Target, a metal-binding protein from Acetobacteraceae: MPSTPSRILPLLSICSTCRISPTPVTLTPTEGEKLYTALQDHLKTLKPSCHLQAVKCLGVCNTGCSASISMRGKWSYLLGRLKVSLAEDLLTYADLYAHSKTGLVLPSKRPASLKDMVLGRIPPYPPEEKTPDYFTS

Starting minibinder: SERERFIRMLKMMLRMFREMLRRLEEEGSEETAVLRKKLRDLIEEIEDLIIMAEEGEASESDIRSFMKMLADLQ

Here is the predicted structure of the unmutated complex.
């Protein structure tokens, strides 16, 4: 394993700017920041299932905490309706995603707490090396 | 092939369930809220399963999960 290229993990991007409160309190973390921190903490003690980053906004703050998951050549997902308590389940999902060649994880196989999280999906980019030119021709 | 026939069946089911959901959503009745949610979940499952089957990646476990969801629709 060490003599081969590093295993590639999906990228889980957490929106850090979404707040639930209508009056922001600048001294408290956003729900997104809390989720990000919870994910960081879990990744320190568990086998890594994803790379983690914070992003400013994914455009869906009115759906609760939001995230995206992506990996080269796989479908990507825009996720919403998340909350801090779902951090561990979200990492379980990230592991399923990583093992899926297409990135698709059937709703029936996702953790039950995350069944309603998918807001949308985006086709692979870059396209799979064997297919995009053929189906456009 | 058996895979091609399976995919055609899934696509026919998808069209049927999408039309059913469209009609129920136009009505928007509280009586159909649970059914509408089940249909949305099933539609997403079928959409994903079609893609997986076309790529040769649909496992027996995936098909079993789908069949269980379909049985629960009634």
């Amino acid at each position: 394993m060490p003599s081969t290229p590093s295993r590639i993990l999906p990228l889980l991007s957490i929106c850090s700017t979404c707040r639930i409160s209508p009056t922001p309190v600048t001294l408290t973390p956003t729900e997104g920041e809390k989720l990000y921190t919870a994910l960081q903490d879990h990744l320190k003690t568990l086998k890594p299932s994803c790379h983690l980053q914070a992003v400013k906004c994914l455009g869906v703050c009115n759906t609760g905490c939001s995230a995206s998951i992506s990996m080269r050549g796989k479908w990507s997902y825009l996720l919403g309706r998340l909350k801090v308590s779902l951090a561990e389940d979200l990492l379980t999902y990230a592991d399923l995603y990583a093992h899926s060649k297409t990135g698709l994880v059937l709703p029936s196989k996702r953790p039950a707490s995350l069944k309603d999280m998918v807001l949308g999906r985006i086709p692979p980019y870059p396209p799979e090396e064997k297919t995009p030119d053929y189906f456009t021709s | 092939s058996e895979r091609e026939r399976f995919i055609r069946m899934l696509k026919m089911m998808l069209r049927m369930f999408r039309e059913m959901l469209r009609r129920l959503e136009e009505e928007g009745s509280e009586e159909t809220a649970v059914l509408r949610k089940k249909l949305r979940d099933l539609i997403e499952e079928i959409e994903d399963l079609i893609i997986m089957a076309e790529e040769g990646e649909a496992s027996e476990s995936d098909i079993r999960s789908f069949m269980k969801m379909l049985a629960d629709l009634q």

All structures and outcomes here are computed, with each effect judged from a predicted interface rather than measured.

## Mutant 1

Q: The starting binder is the first template. What do K11->R and E54->F do to it?

A: They are predicted to boost binding. Neither old side chain holds a steady contact with the target. R11, in helix 1, hydrogen-bonds to the target's backbone at D133, Y134 and T136 and lies against F135, T136 and S137. F54, in helix 2, meets the target's P132 and Y134. Arginine's many hydrogen-bond donors and phenylalanine's nonpolar ring probably both help secure the target's C-terminal tail. This mutant becomes the template.

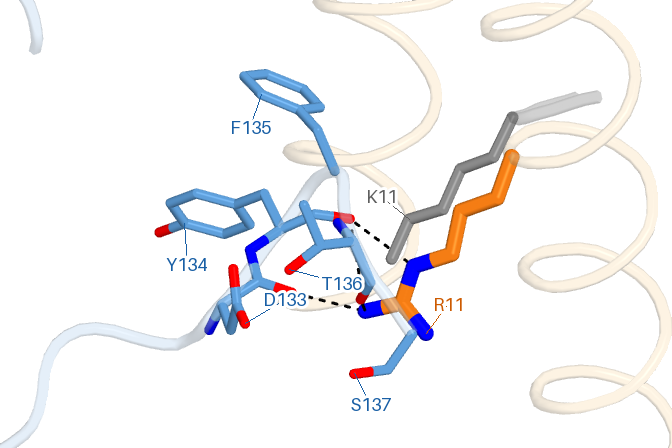
K11->R beside target residues D133 to S137, with the old side chain in gray, the new one in orange and the target in blue. In every panel, a dashed line is a polar contact in that particular model; the text follows the consensus of the predictions, so the two can differ.

## Mutant 2

Q: How does the binder fare with E47->K and E57->Y?

A: It ranks much worse, so the template stays. In helix 2, E47 forms a salt bridge with the target's R121, which a positive lysine cannot do. In the binder's loop, Y57 still touches the target's K101 and T102 but lacks the glutamate's hydrogen bonds to them. Either loss could contribute.

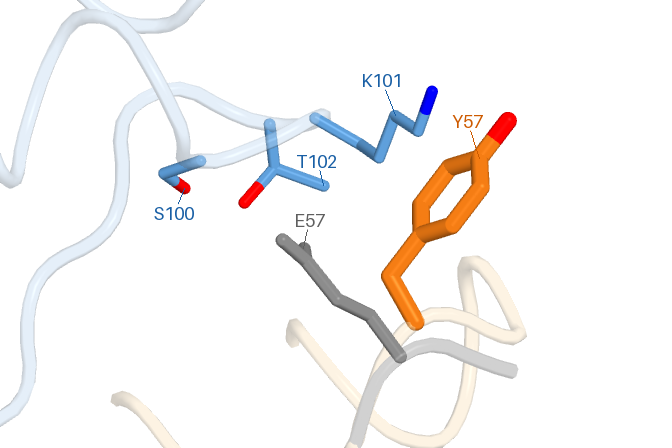
E57->Y with the target's S100, K101 and T102.

## Mutant 3

Q: What follows from R11->A together with E45->K?

A: Binding is predicted to diminish sharply, and the mutant is dropped. It cannot be placed reliably on the target, so its contacts are unknown. Alanine cannot supply R11's hydrogen bonds to the tail, and lysine reverses the charge of E45, which in helix 2 hydrogen-bonds to the backbone and side chain of the target's S108.

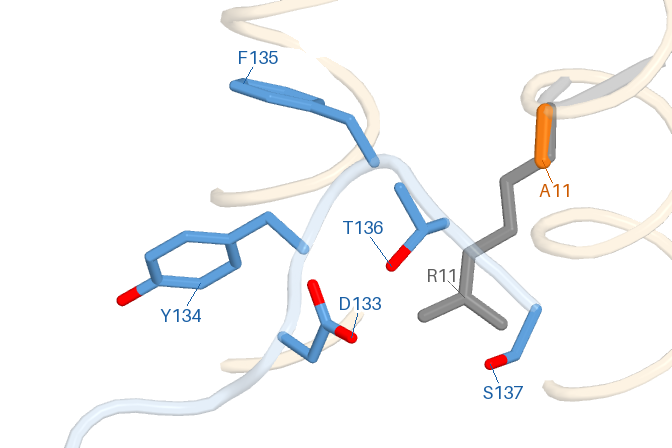
R11->A, laid onto the template's pose, with target residues D133 to S137.

## Mutant 4

Q: What is the effect of D48->E in helix 2 and S65->A in helix 3?

A: The mutant ranks better and becomes the template. D48 already forms salt bridges with the target's R110 and R121. E48 keeps them, adds a hydrogen bond to the target's Y77 and nestles against Y77, L104 and R121. A65 gives up serine's hydrogen bond to the target's S108, so glutamate's longer reach is the likelier source of the gain.

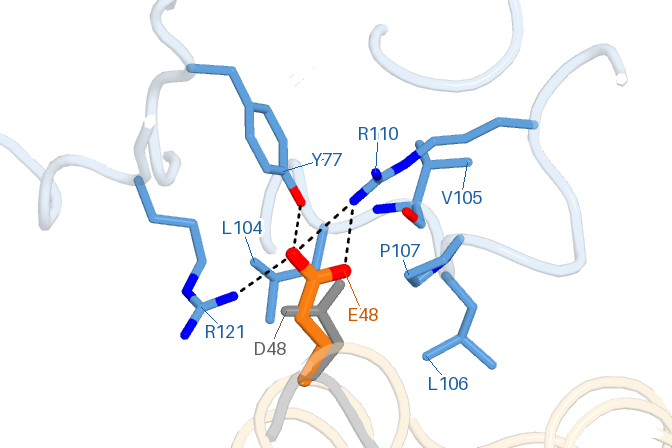
D48->E among the target's Y77, L104, R110 and R121.

## Mutant 5

Q: What happens when R8->H, D41->T, E57->D and A58->E come together?

A: The binder is predicted to bind more tightly, and all four mutations enter the template. In helix 2, D41 sits near the target's similarly charged D116, whereas neutral T41 touches the target's K115, plausibly easing repulsion. Loop residue 57, which now only rests against the target's K101 and T102, regains a hydrogen bond to T102 as aspartate. Binder positions 8 and 58 have no lasting contact before or after. No mutation can be credited alone.

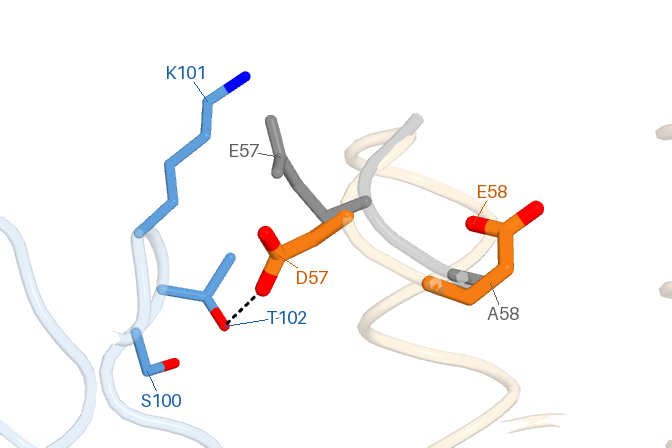
E57->D and A58->E near the target's S100, K101 and T102.

## Mutant 6

Q: How do E45->Y and E55->L, both in helix 2, compare with the template?

A: They rank far worse and are discarded. Y45 still covers the target's L106, P107 and S108 and hydrogen-bonds to S108, but loses glutamate's bond to that residue's backbone. L55 stays against the target's T102 and removes a like charge near its E128, which looks harmless, although the binder's D57 lets go of T102. The lost backbone bond may be part of the cost.

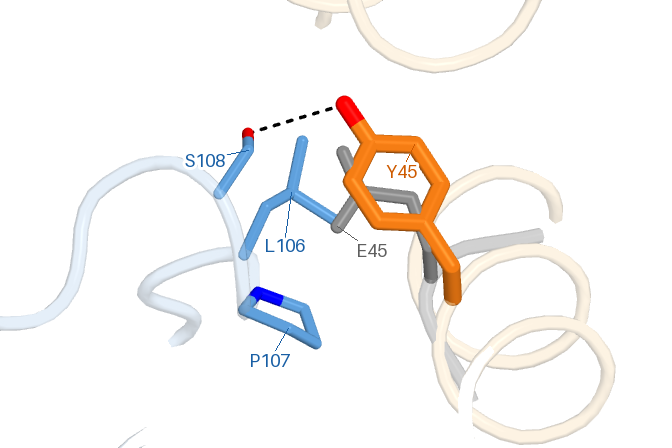
E45->Y beside the target's L106, P107 and S108.

## Mutant 7

Q: What comes of R11->F, L14->F, E45->D and E48->Y?

A: Predicted binding is greatly diminished, and the template is kept. No trustworthy arrangement of the complex emerges. The mutations remove R11's hydrogen-bond donors and E48's charge, shorten E45, and enlarge L14, a helix 1 residue touching the target's F135. Their effects cannot be separated.

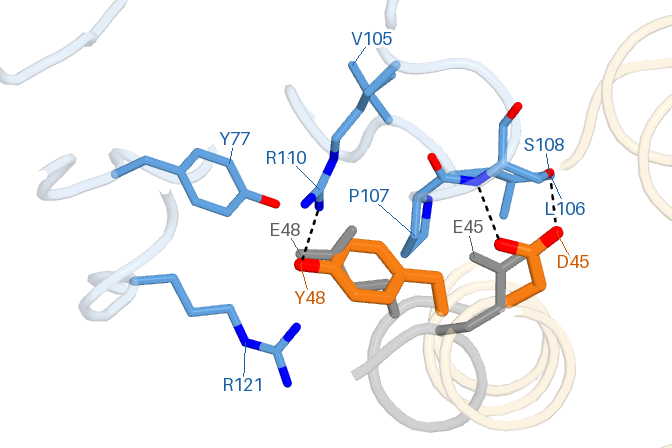
E48->Y and E45->D with the target's Y77, S108, R110 and R121.

## Mutant 8

Q: What about E45->D paired with M52->S?

A: This mutant ranks much worse and is set aside. Its position on the target is too uncertain to read contacts from. Aspartate keeps E45's charge but may fall short of the target's S108. Serine, small and polar, probably cannot replace M52 of helix 2 against the target's L104 and L106.

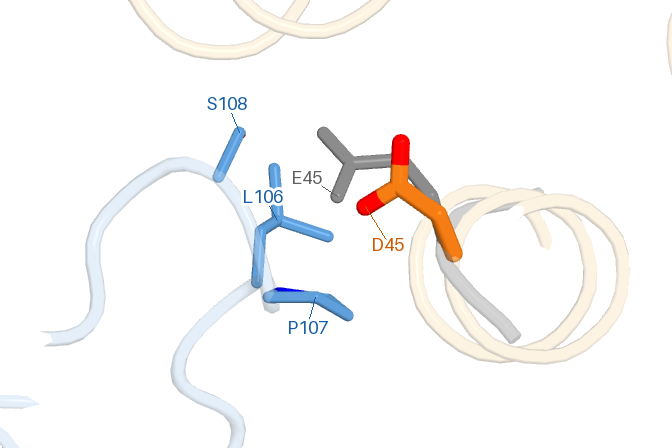
E45->D with the target's L106, P107 and S108.

## Mutant 9

Q: How does the binder respond to E48->L and D57->E?

A: It is predicted to bind more weakly, leaving the template in place. L48 contacts the target's L104, L106 and R121, but forms neither the salt bridges to R110 and R121 nor the hydrogen bond to Y77. E57 only grazes the target's K101 and T102, losing aspartate's hydrogen bond. Nonpolar contact seems a poor trade for these polar links.

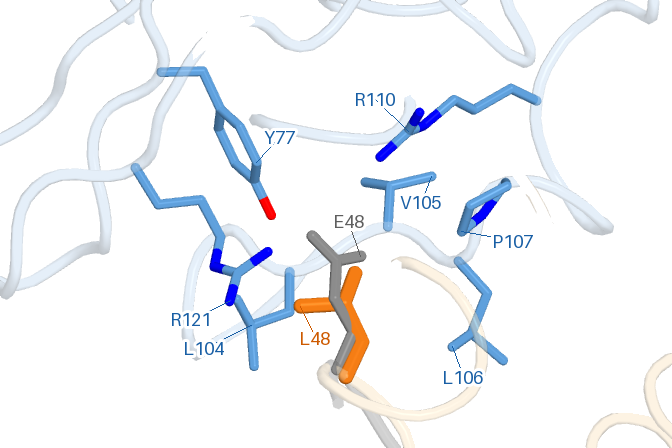
E48->L among the target's L104, L106, R110 and R121.

## Mutant 10

Q: Where do E48->I and S59->N leave the design?

A: It ranks worse, and neither mutation is kept. I48 touches only the target's L104 and L106, abandoning Y77 and both arginines. The binder's loop residue 59 just brushes the target's K109 as either serine or asparagine, so position 48 is the likelier cause.

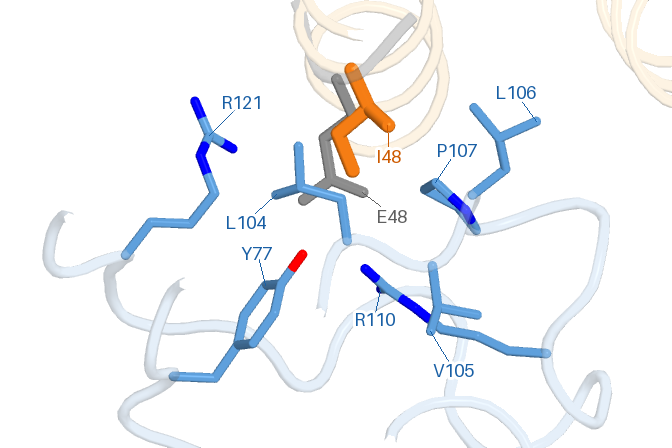
E48->I near the target's Y77, L104, L106, R110 and R121.

## Mutant 11

Q: What is predicted for E48->Y with I50->N?

A: Much weaker binding is predicted, so the template stands. Y48 fits against the target's Y77, L104, V105, P107 and R121 and hydrogen-bonds to R110, but has no charge for salt bridges. Nearby in helix 2, N50 loses isoleucine's contact with the target's Y134 and F135, and the binder's R11 loses part of its hold on the tail. Both regions probably suffer.

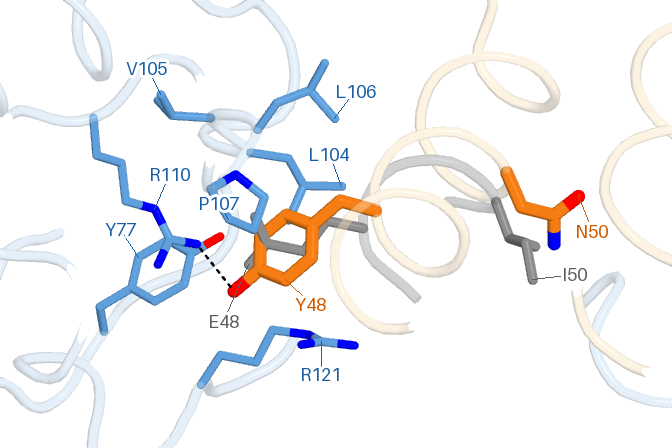
E48->Y and I50->N, with the target's Y77, L104, R110 and R121.

## Mutant 12

Q: How do R11->K, E48->I, F54->N and F66->W work out?

A: Together they rank far worse and are not carried forward. K11 keeps only the hydrogen bond to the target's T136 backbone, N54 loses the target's P132, and I48 again forms no salt bridges. Binder position 66, in helix 3, hardly reaches the target either way. The drop exceeds that of mutant 10, which shares E48->I, suggesting an added cost from loosening the tail.

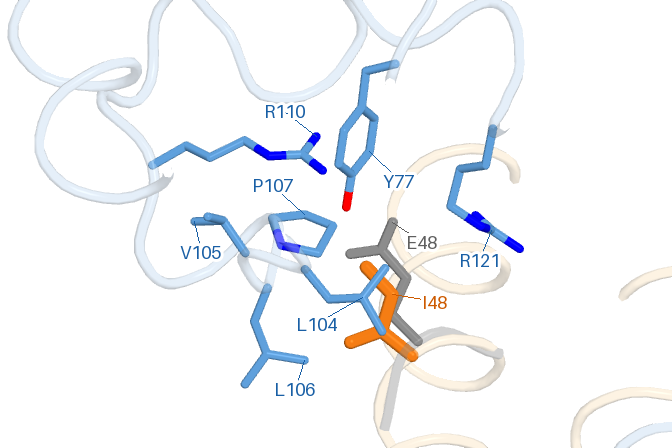
E48->I with the target's Y77, L104, R110 and R121.

## Mutant 13

Q: What do R11->S and E47->L do?

A: They are predicted to diminish binding greatly, and the template remains. Neither new residue keeps a stable contact, so R11's hydrogen bonds and E47's salt bridge to the target's R121 vanish. The binder's L14 and I50 also part from the target's F135. Its E44 picks up a salt bridge with R121, apparently too little to compensate.

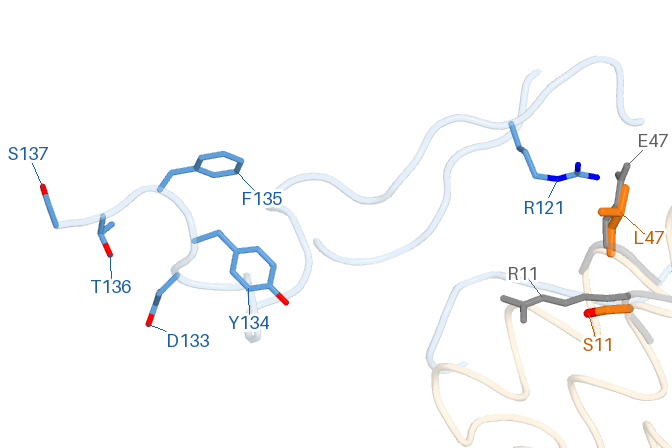
R11->S and E47->L with the target's R121 and D133 to S137.

## Mutant 14

Q: What is the outcome of I51->H and F54->Y in helix 2?

A: The pair ranks much worse and is dropped. I51 spans the target's W75, L104, Y134 and F135, whereas H51 keeps only W75 and L104. Y54 retains the target's Y134 but loses P132, and the binder's R11 and L14 also lose contacts with the tail. This patch appears to prefer fully nonpolar side chains.

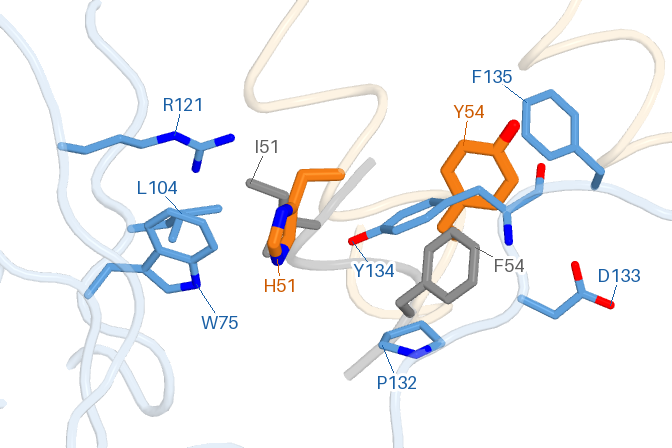
I51->H and F54->Y with the target's W75, L104, P132, Y134 and F135.

## Mutant 15

Q: How does R11->K fare alongside E48->L?

A: The mutant is predicted to bind more weakly, so the template is unchanged. K11 still touches the target's F135 and T136 and bonds to the T136 backbone, but not to D133 or Y134. L48 again trades salt bridges for nonpolar contact. Mutant 9 shares E48->L and falls comparably, so lysine's own cost is unclear.

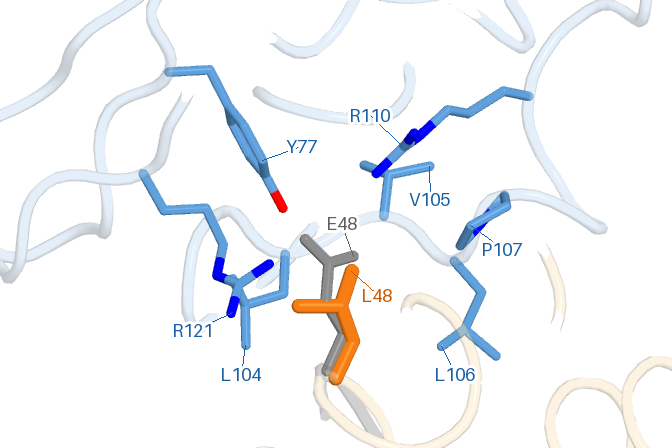
E48->L beside the target's Y77, L104, L106, R110 and R121.

## Mutant 16

Q: What results from L14->I, E44->Y, E48->Y and F54->Y?

A: The mutant ranks far worse and is discarded. In helix 2, Y44 and Y48 hydrogen-bond to the target's R110 where glutamates formed salt bridges, and the binder's E47 loses its bridge to the target's R121. I14 slips off the target's F135, and Y54 again misses P132. Lost charge pairing and a looser tail probably combine.

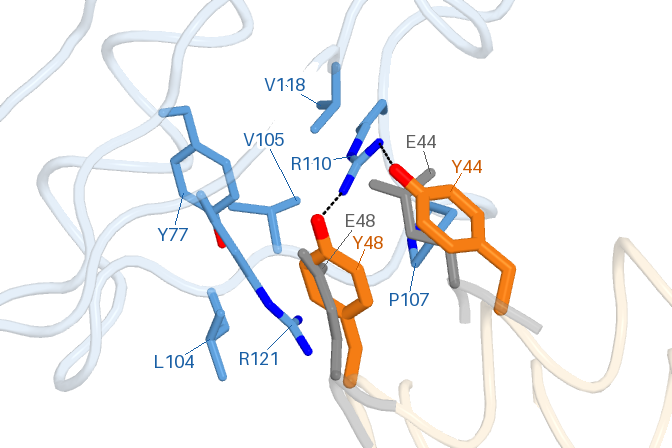
E48->Y and E44->Y near the target's Y77, P107, R110 and R121.

## The resulting design

Mutant 5 is the best overall, ranking far better than the start with a confidently predicted interface. It carries R8->H, K11->R, D41->T, D48->E, E54->F, E57->D, A58->E and S65->A.

Its sequence: SERERFIHMLRMMLRMFREMLRRLEEEGSEETAVLRKKLRTLIEEIEELIIMAFEGDESESDIRAFMKMLADLQ

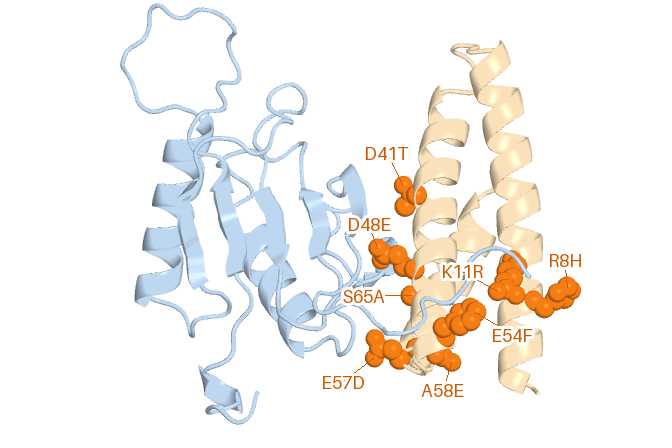
The final complex, with the target in pale blue, the binder in pale orange and side chains that differ from the start as orange spheres.

## What this target wants

Every mutant combines mutations, so the preferences of individual positions are inferences.

The predictions favor acidic side chains along helix 2. Glutamates at binder positions 44, 47 and 48 pair with the target's R110 and R121, and E48 also reaches Y77. The binder's E45 hydrogen-bonds to the target's S108, and every mutant replacing it ranks far worse.

They also favor a firm hold on the target's tail, with arginine at binder position 11 bonding to the backbone and nonpolar L14, I50, I51 and F54 covering the target's P132, Y134 and F135. The binder's L49 and M52 offer similar nonpolar cover to the target's L104 and L106 patch. At the edges, the preferred design has neutral T41 by the target's K115 and a short acid, D57, by its T102, while helix 3 meets the target's K109 through S61 and D62.

The predictions argue against nonpolar or aromatic replacements for E48, against shortening E45 or reversing the charge at 45 or 47, against small residues at 11, and against more polar ones at 50, 51, 52 and 54.